Designing a minibinder against a DtxR family repressor

The target is a DtxR family iron (metal) dependent repressor from Natronococcus, or possibly one domain of it: MTTVAMEDYLKAIYHGQQETDGRVQTSAVAAHLGVSLPSVSAMFRRLEHRGLVEHQKYRGVTLTAEGQQIAVETVRHCLLLEAYLTKFLDHPDQAAHKEADQLEHHISEKFAEQIRDALDDQ

The starting binder is a helical miniprotein of 71 residues: MSPYEFVLRELLERARAASGPERRPDLSELRILIERFRRKNRGTDGEEPAEEMLAELEEIEAEDAAEEAAQ

Co-folded model of the target and the binder:
């Protein structure tokens, strides 16, 4: 089981990997999340212990397959939530993003499927 | 590139690699998400990536239809 903080880190690492040679530095994650370098280093060790990242030379990490799956699914849930909030609950885009970003960690895959089905009915 | 674009492209890659009836629910979801991404990025630098992703989705949808017809 992953925590909210772990999922936010995995998302940040996933994003960073797409803009680099695949390695993501502690400094990049710290800047992205607005947290201290020691906090990032500590979380990288926790994520590695859980098999979600691997350390690389020169202070970089990469996501494992399991880590990438969690990051991708978290963002997918966010996207579905944003679509639902804007279409059915009249949230402005910025408010929908803020709310979805909080909720993404807490919805089940079954709930995500129900959201998709509701959106598809249009 | 926005983080949403990276994820949508990953989901497209997964859909292209999949086969059979399990692919279809992913394609329906992807169409919803990519069309929303396109609307939000109309008139911006994200419009071209959105069109590219939609074109790729249409290719995958055509492959899915051809596979279904061959069964």

The site lies on the target's helices. Val72, Val75, Leu79 and Leu80 form a nonpolar strip, bordered by Arg76, Glu82, Arg116 and Asp120, with Tyr14, His15 and Glu19 to one side. The binder meets this surface with its first two helices. All structures here are computed, and binding effects are judged from those models rather than measured. Each candidate makes one or more swaps in the current lead, the best binder so far, and is compared with it.

1. With Pro3Met, predicted affinity rises. Pro3, near the start of the binder's first helix, rests only against the target's His15. Methionine keeps that contact and also reaches Lys11 and Val75, so its longer, flexible side chain probably covers surface that proline cannot. This candidate becomes the current lead.

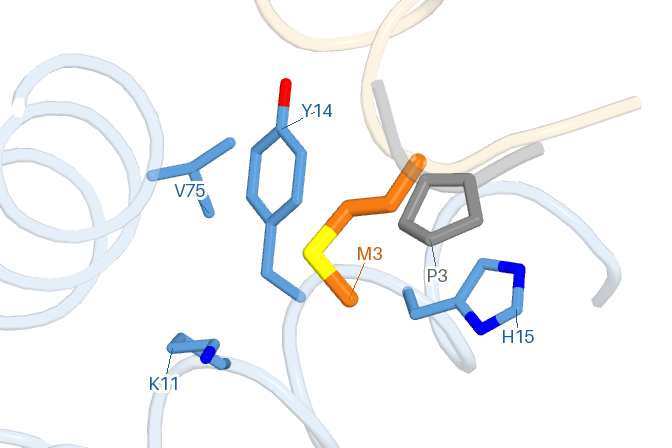
Pro3Met beside target Lys11, Tyr14, His15 and Val75, with the old side chain gray, the new one orange and target residues blue. In every panel, a dashed line is a polar contact in that particular model; the description keeps to bonds found in a majority of the models.

2. Leu8Lys, Glu29Leu and Arg36Gln together make predicted affinity fall sharply. In the lead, Leu8 lies against the target's Leu79, while Glu29 and Arg36 on the second helix form salt bridges with target Arg76 and Glu82. The candidate has no reliable docked model. Putting a charge beside a leucine and neutralizing both salt-bridge partners could each contribute.

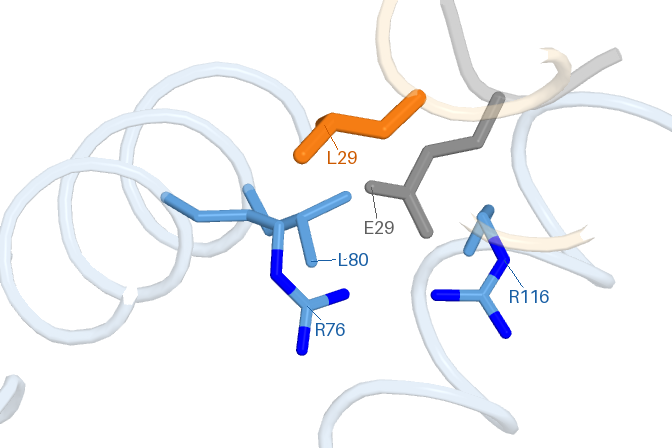
Glu29Leu with target Arg76, Leu80 and Arg116.

3. Next come Glu10Lys, Leu11Ala and Asp26Ala, and predicted affinity falls a long way. Before the swaps, Glu10 hydrogen-bonds to target Tyr14 and Gln68, Leu11 nestles against Val72 and Arg76, and Asp26 pairs with Arg116. The candidate cannot be placed with confidence, so the separate costs of reversing a charge, shortening the leucine and removing an acid are unknown.

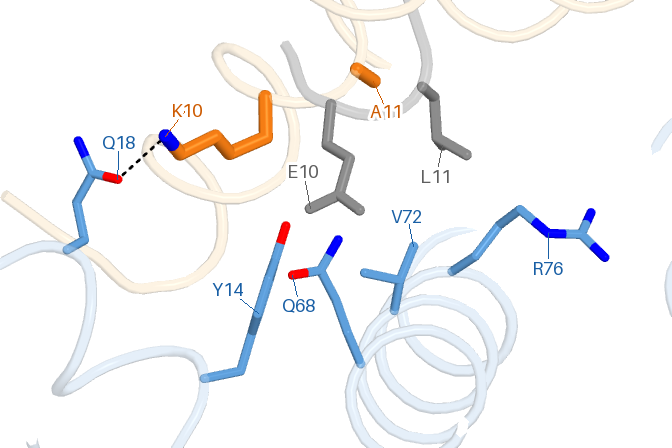
Glu10Lys and Leu11Ala with target Tyr14, Gln68, Val72 and Arg76.

4. Combining Met1Ile, Phe6Val and Arg14Leu brings a large fall in predicted affinity. The binder's first residue only grazes the target either way. Val6 still touches target Tyr14 and Gln18, but loses phenylalanine's contact with His15 and the backbone hydrogen bond to Tyr14. Leu14 cannot replace arginine's hydrogen bond to target Gln69 or its salt bridge with Glu73. The losses at positions 6 and 14 seem the likelier causes.

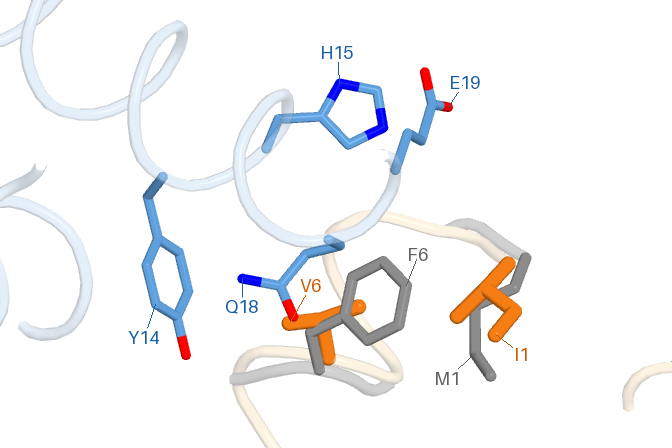
Phe6Val and Met1Ile with target Tyr14, His15, Gln18 and Glu19.

5. For Phe6Val with Glu29Asp and Arg36Ala, predicted affinity falls steeply. Val6 gives up the same contacts as before. Asp29 forms salt bridges with target Arg76 and Arg116, but the shorter acid no longer lies against Leu80. Ala36 touches target Leu79 and loses the link to Glu82. Keeping a negative charge at position 29 is not enough to rescue this combination.

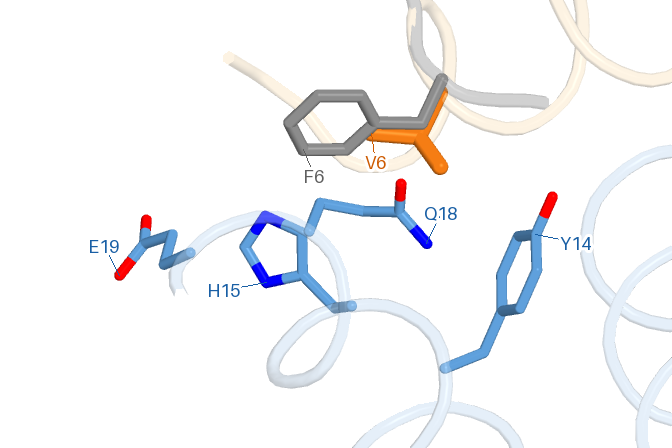
Phe6Val with target Tyr14, His15, Gln18 and Glu19.

6. Met1Gly, Phe6Tyr and Pro25Gln arrive together, and predicted affinity rises. Where methionine merely brushed target His15 and Glu19, Gly1 hydrogen-bonds to both through the backbone. Tyr6 retains the aromatic ring's contacts and adds a hydrogen bond to Glu19, as its hydroxyl allows. Gln25 reaches target Arg116, which proline did not, although the binder's Asp26 loses its salt bridge there. No single swap can be credited, and all three pass into the current lead.

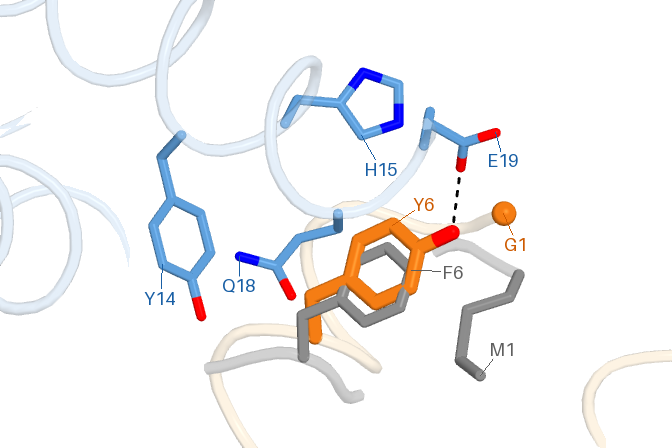
Phe6Tyr and Met1Gly with target Tyr14, His15, Gln18 and Glu19.

7. After Leu8Met, Glu10Leu and Arg36Asp, predicted affinity falls far below the lead's. The binder shifts, and none of the new side chains holds a steady contact. Gone are Leu8's packing against target Leu79, Glu10's hydrogen bonds, and Arg36's salt bridges with target Glu82 and Asp93. An aspartate facing those acids would plausibly be repelled, though the shift may reflect any of the swaps.

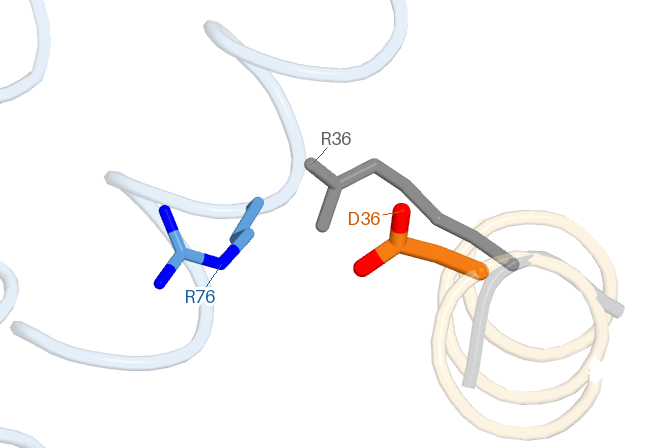
Arg36Asp, with the old binder laid onto the new pose and target Arg76 drawn.

8. Glu29Ile is made alone, and predicted affinity falls. Glutamate lies along target Arg76, Leu80 and Arg116 and forms a salt bridge with Arg76. Isoleucine keeps Arg116 but otherwise turns to Leu119 and Asp120, while the binder's Leu11 and Leu33 lose their contacts with target Val72 and Leu80. This spot appears to suit a side chain with both a carbon stem for packing and an acidic tip.

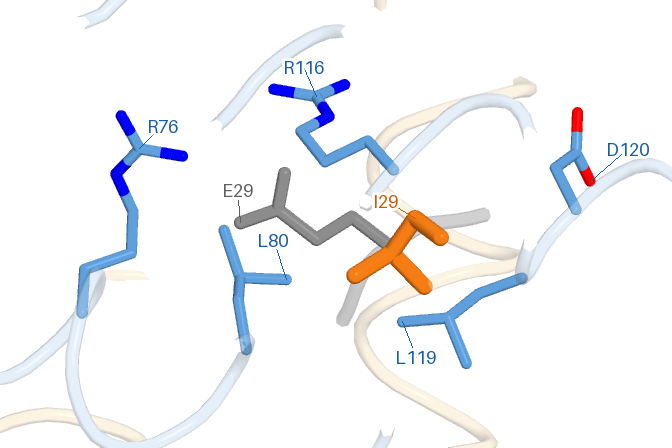
Glu29Ile with target Arg76, Leu80, Arg116, Leu119 and Asp120.

9. Tyr4Arg leaves predicted affinity essentially unchanged. Tyrosine sits against target Val75 and Leu79 and hydrogen-bonds to Glu82 and His97. Arginine keeps Leu79 and His97, loses Val75, and forms a salt bridge with Glu82. The charge pairing may simply offset the lost packing. The current lead keeps Tyr4.

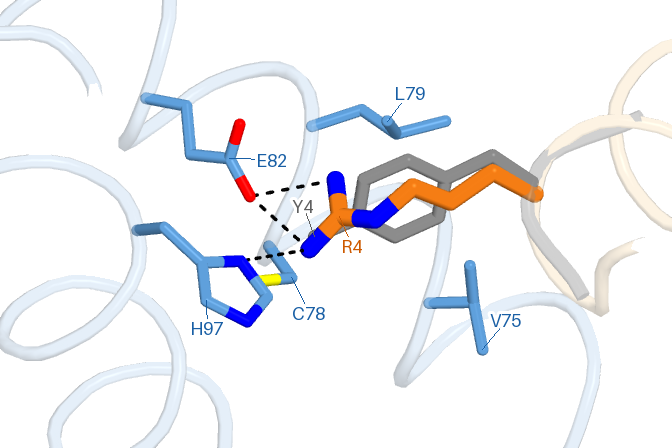
Tyr4Arg with target Val75, Leu79, Glu82 and His97.

10. With Val7Met, Leu11Arg and Ser28Gly, predicted affinity falls heavily. In the lead, Val7 fits against target Tyr14 and Val75, Leu11 against Val72 and Arg76, and Ser28 hydrogen-bonds to Asp120. No trustworthy arrangement emerges for the candidate. Crowding at position 7, a positive charge beside Arg76 and a helix loosened by glycine are all possible explanations.

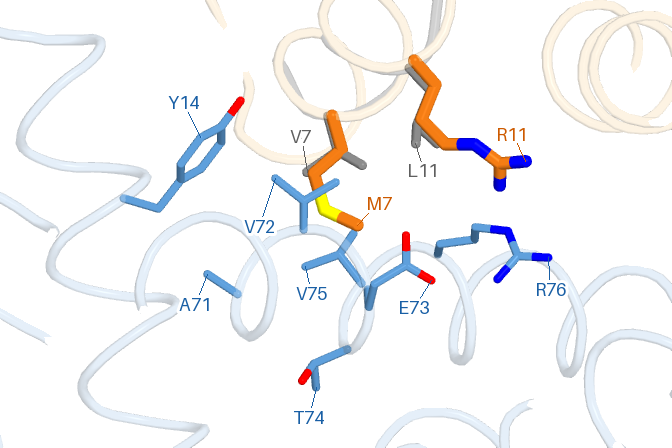
Val7Met and Leu11Arg, laid onto the earlier design's pose, with target Tyr14, Val72, Val75 and Arg76.

11. The single swap Leu33Lys causes a large fall in predicted affinity. Leu33, on the binder's second helix, presses against target Leu79 and Leu80, and with lysine there the model finds no convincing way to dock. The likely reason is the cost of burying a charge against leucines, close to the positive Arg76.

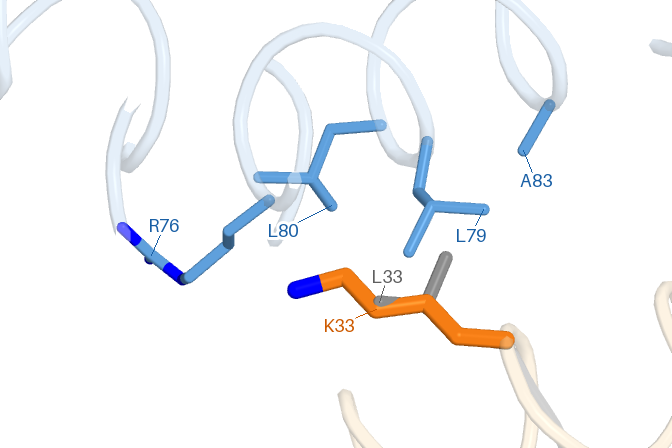
Leu33Lys, laid onto the earlier design's pose, with target Arg76, Leu79, Leu80 and Ala83.

12. Tyr4Arg returns with Ser28Val and Gly46Leu, and predicted affinity rises. Arg4 makes the same contacts as in candidate 9. Val28 trades serine's hydrogen bond to target Asp120 for packing against it. Position 46, in the third helix, has no lasting target contact before or after, though leucine might stabilize that helix. Since Tyr4Arg alone made little difference, the gain probably involves one or both of the other swaps, but the contacts do not settle which. The current lead takes all three.

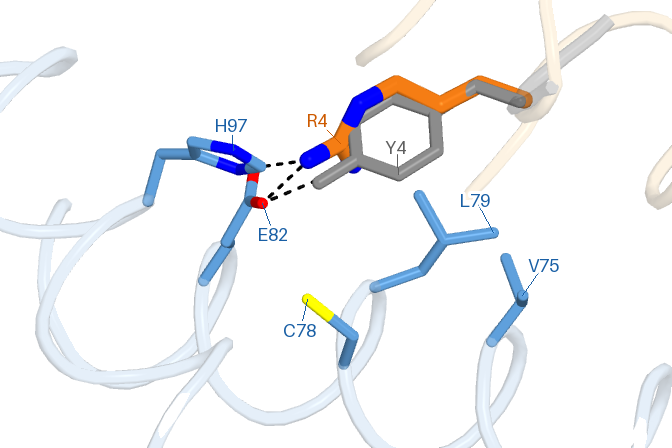
Tyr4Arg with target Val75, Leu79, Glu82 and His97.

13. Arg14Leu, Glu29Arg and Arg36Lys make predicted affinity fall drastically. The lead uses Arg14 to hydrogen-bond to target Gln69, Glu29 to pair with Arg76, and Arg36 to engage Glu82 and Thr86. The candidate's placement is too uncertain to read contacts from. An arginine facing target Arg76 and Arg116 is a natural suspect, and this result cannot tell us whether lysine alone would serve at position 36.

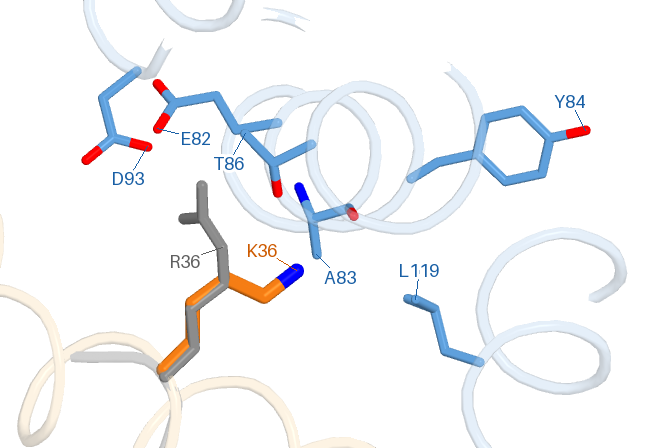
Arg36Lys, laid onto the earlier design's pose, with target Glu82, Ala83, Thr86 and Asp93.

14. For Gln25Ala, Glu29Lys and Arg36Ala, the fall in predicted affinity is large. Ala25 no longer reaches target Arg116. Lys29 loses the salt bridge to Arg76 and brings its positive charge close to Arg116. Ala36 just skims target Ala83, leaving Glu82 and Thr86 behind. Repulsion and lost polar contacts probably add up.

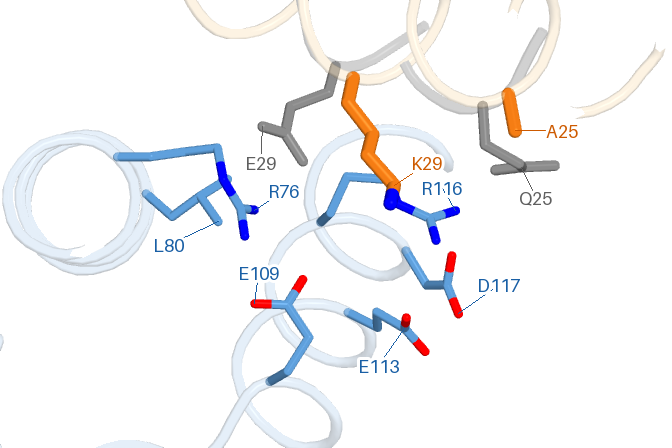
Glu29Lys and Gln25Ala with target Arg76, Leu80 and Arg116.

15. Leu11Ala, Leu33Ile and Arg36Gly are combined, and predicted affinity falls markedly. Ile33 still meets target Leu79 and Leu80, but Ala11 and Gly36 lose steady contact with the target. A new salt bridge between binder Arg39 and target Asp93 does not make up the difference. The shortened side chains are the likelier culprits, though isoleucine is not cleared.

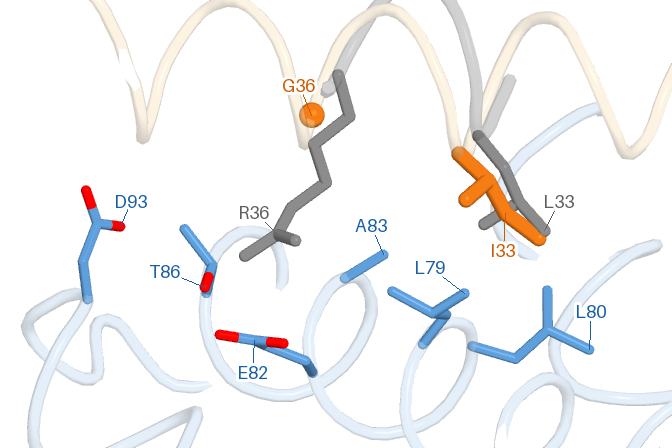
Leu33Ile and Arg36Gly with target Leu79, Leu80, Glu82 and Thr86.

16. With Leu33Tyr alone, predicted affinity falls. Tyrosine touches target Leu79 and Leu80 as leucine does, and binder Arg39 gains a salt bridge with Asp93. However, the binder's Leu8, Leu11 and Gln25 lose contact with target Leu79, Val72 and Arg116, respectively. The larger ring probably disturbs the fit of its neighbors.

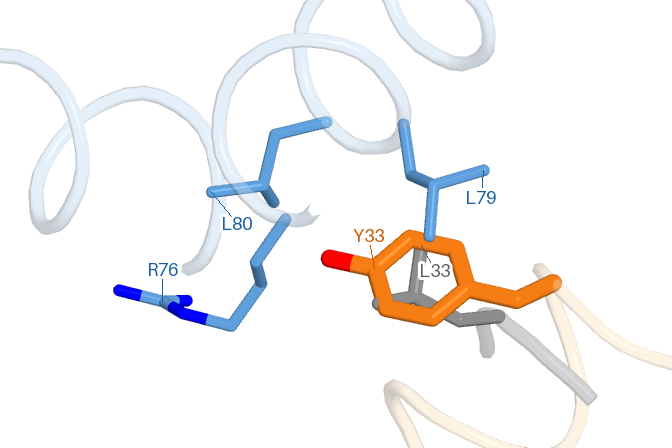
Leu33Tyr with target Arg76, Leu79 and Leu80.

The best design overall is candidate 12, which carries Met1Gly, Pro3Met, Tyr4Arg, Phe6Tyr, Pro25Gln, Ser28Val and Gly46Leu. Its interface is modelled with confidence, and its predicted affinity is far above that of the starting binder.

Its sequence is: GSMREYVLRELLERARAASGPERRQDLVELRILIERFRRKNRGTDLEEPAEEMLAELEEIEAEDAAEEAAQ

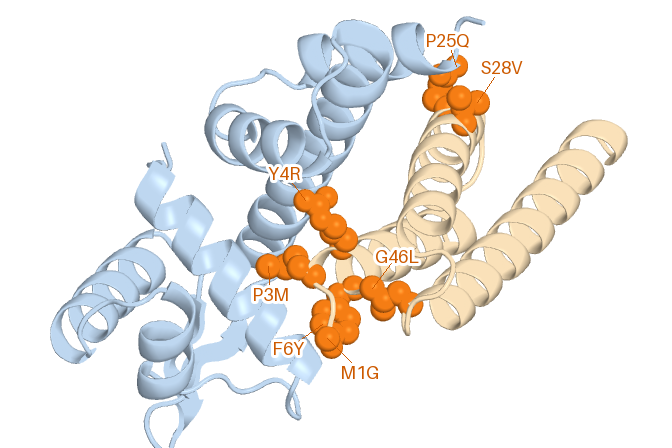
The whole final complex, with the target pale blue, the binder pale orange and side chains that differ from the start as orange spheres.

The predictions favor a binder that covers the target's strip from Val72 to Leu80 with moderately sized nonpolar side chains, here Val7, Leu8, Leu11 and Leu33. Single swaps support leucine at position 33, glutamate at 29 facing target Arg76, and methionine over proline at 3. Position 4 accepts either tyrosine or arginine beside target Glu82 and His97.

Evidence from combined swaps is less direct. It favors an aromatic residue at position 6 against target Tyr14 and His15, hydrogen-bonding side chains at 10 and 14 for target Gln68 and Gln69, and arginine at 36 for target Glu82. The models argue against a charge or a bulky ring at position 33, a positive charge at 29, and shortening the side chains at 11 and 36.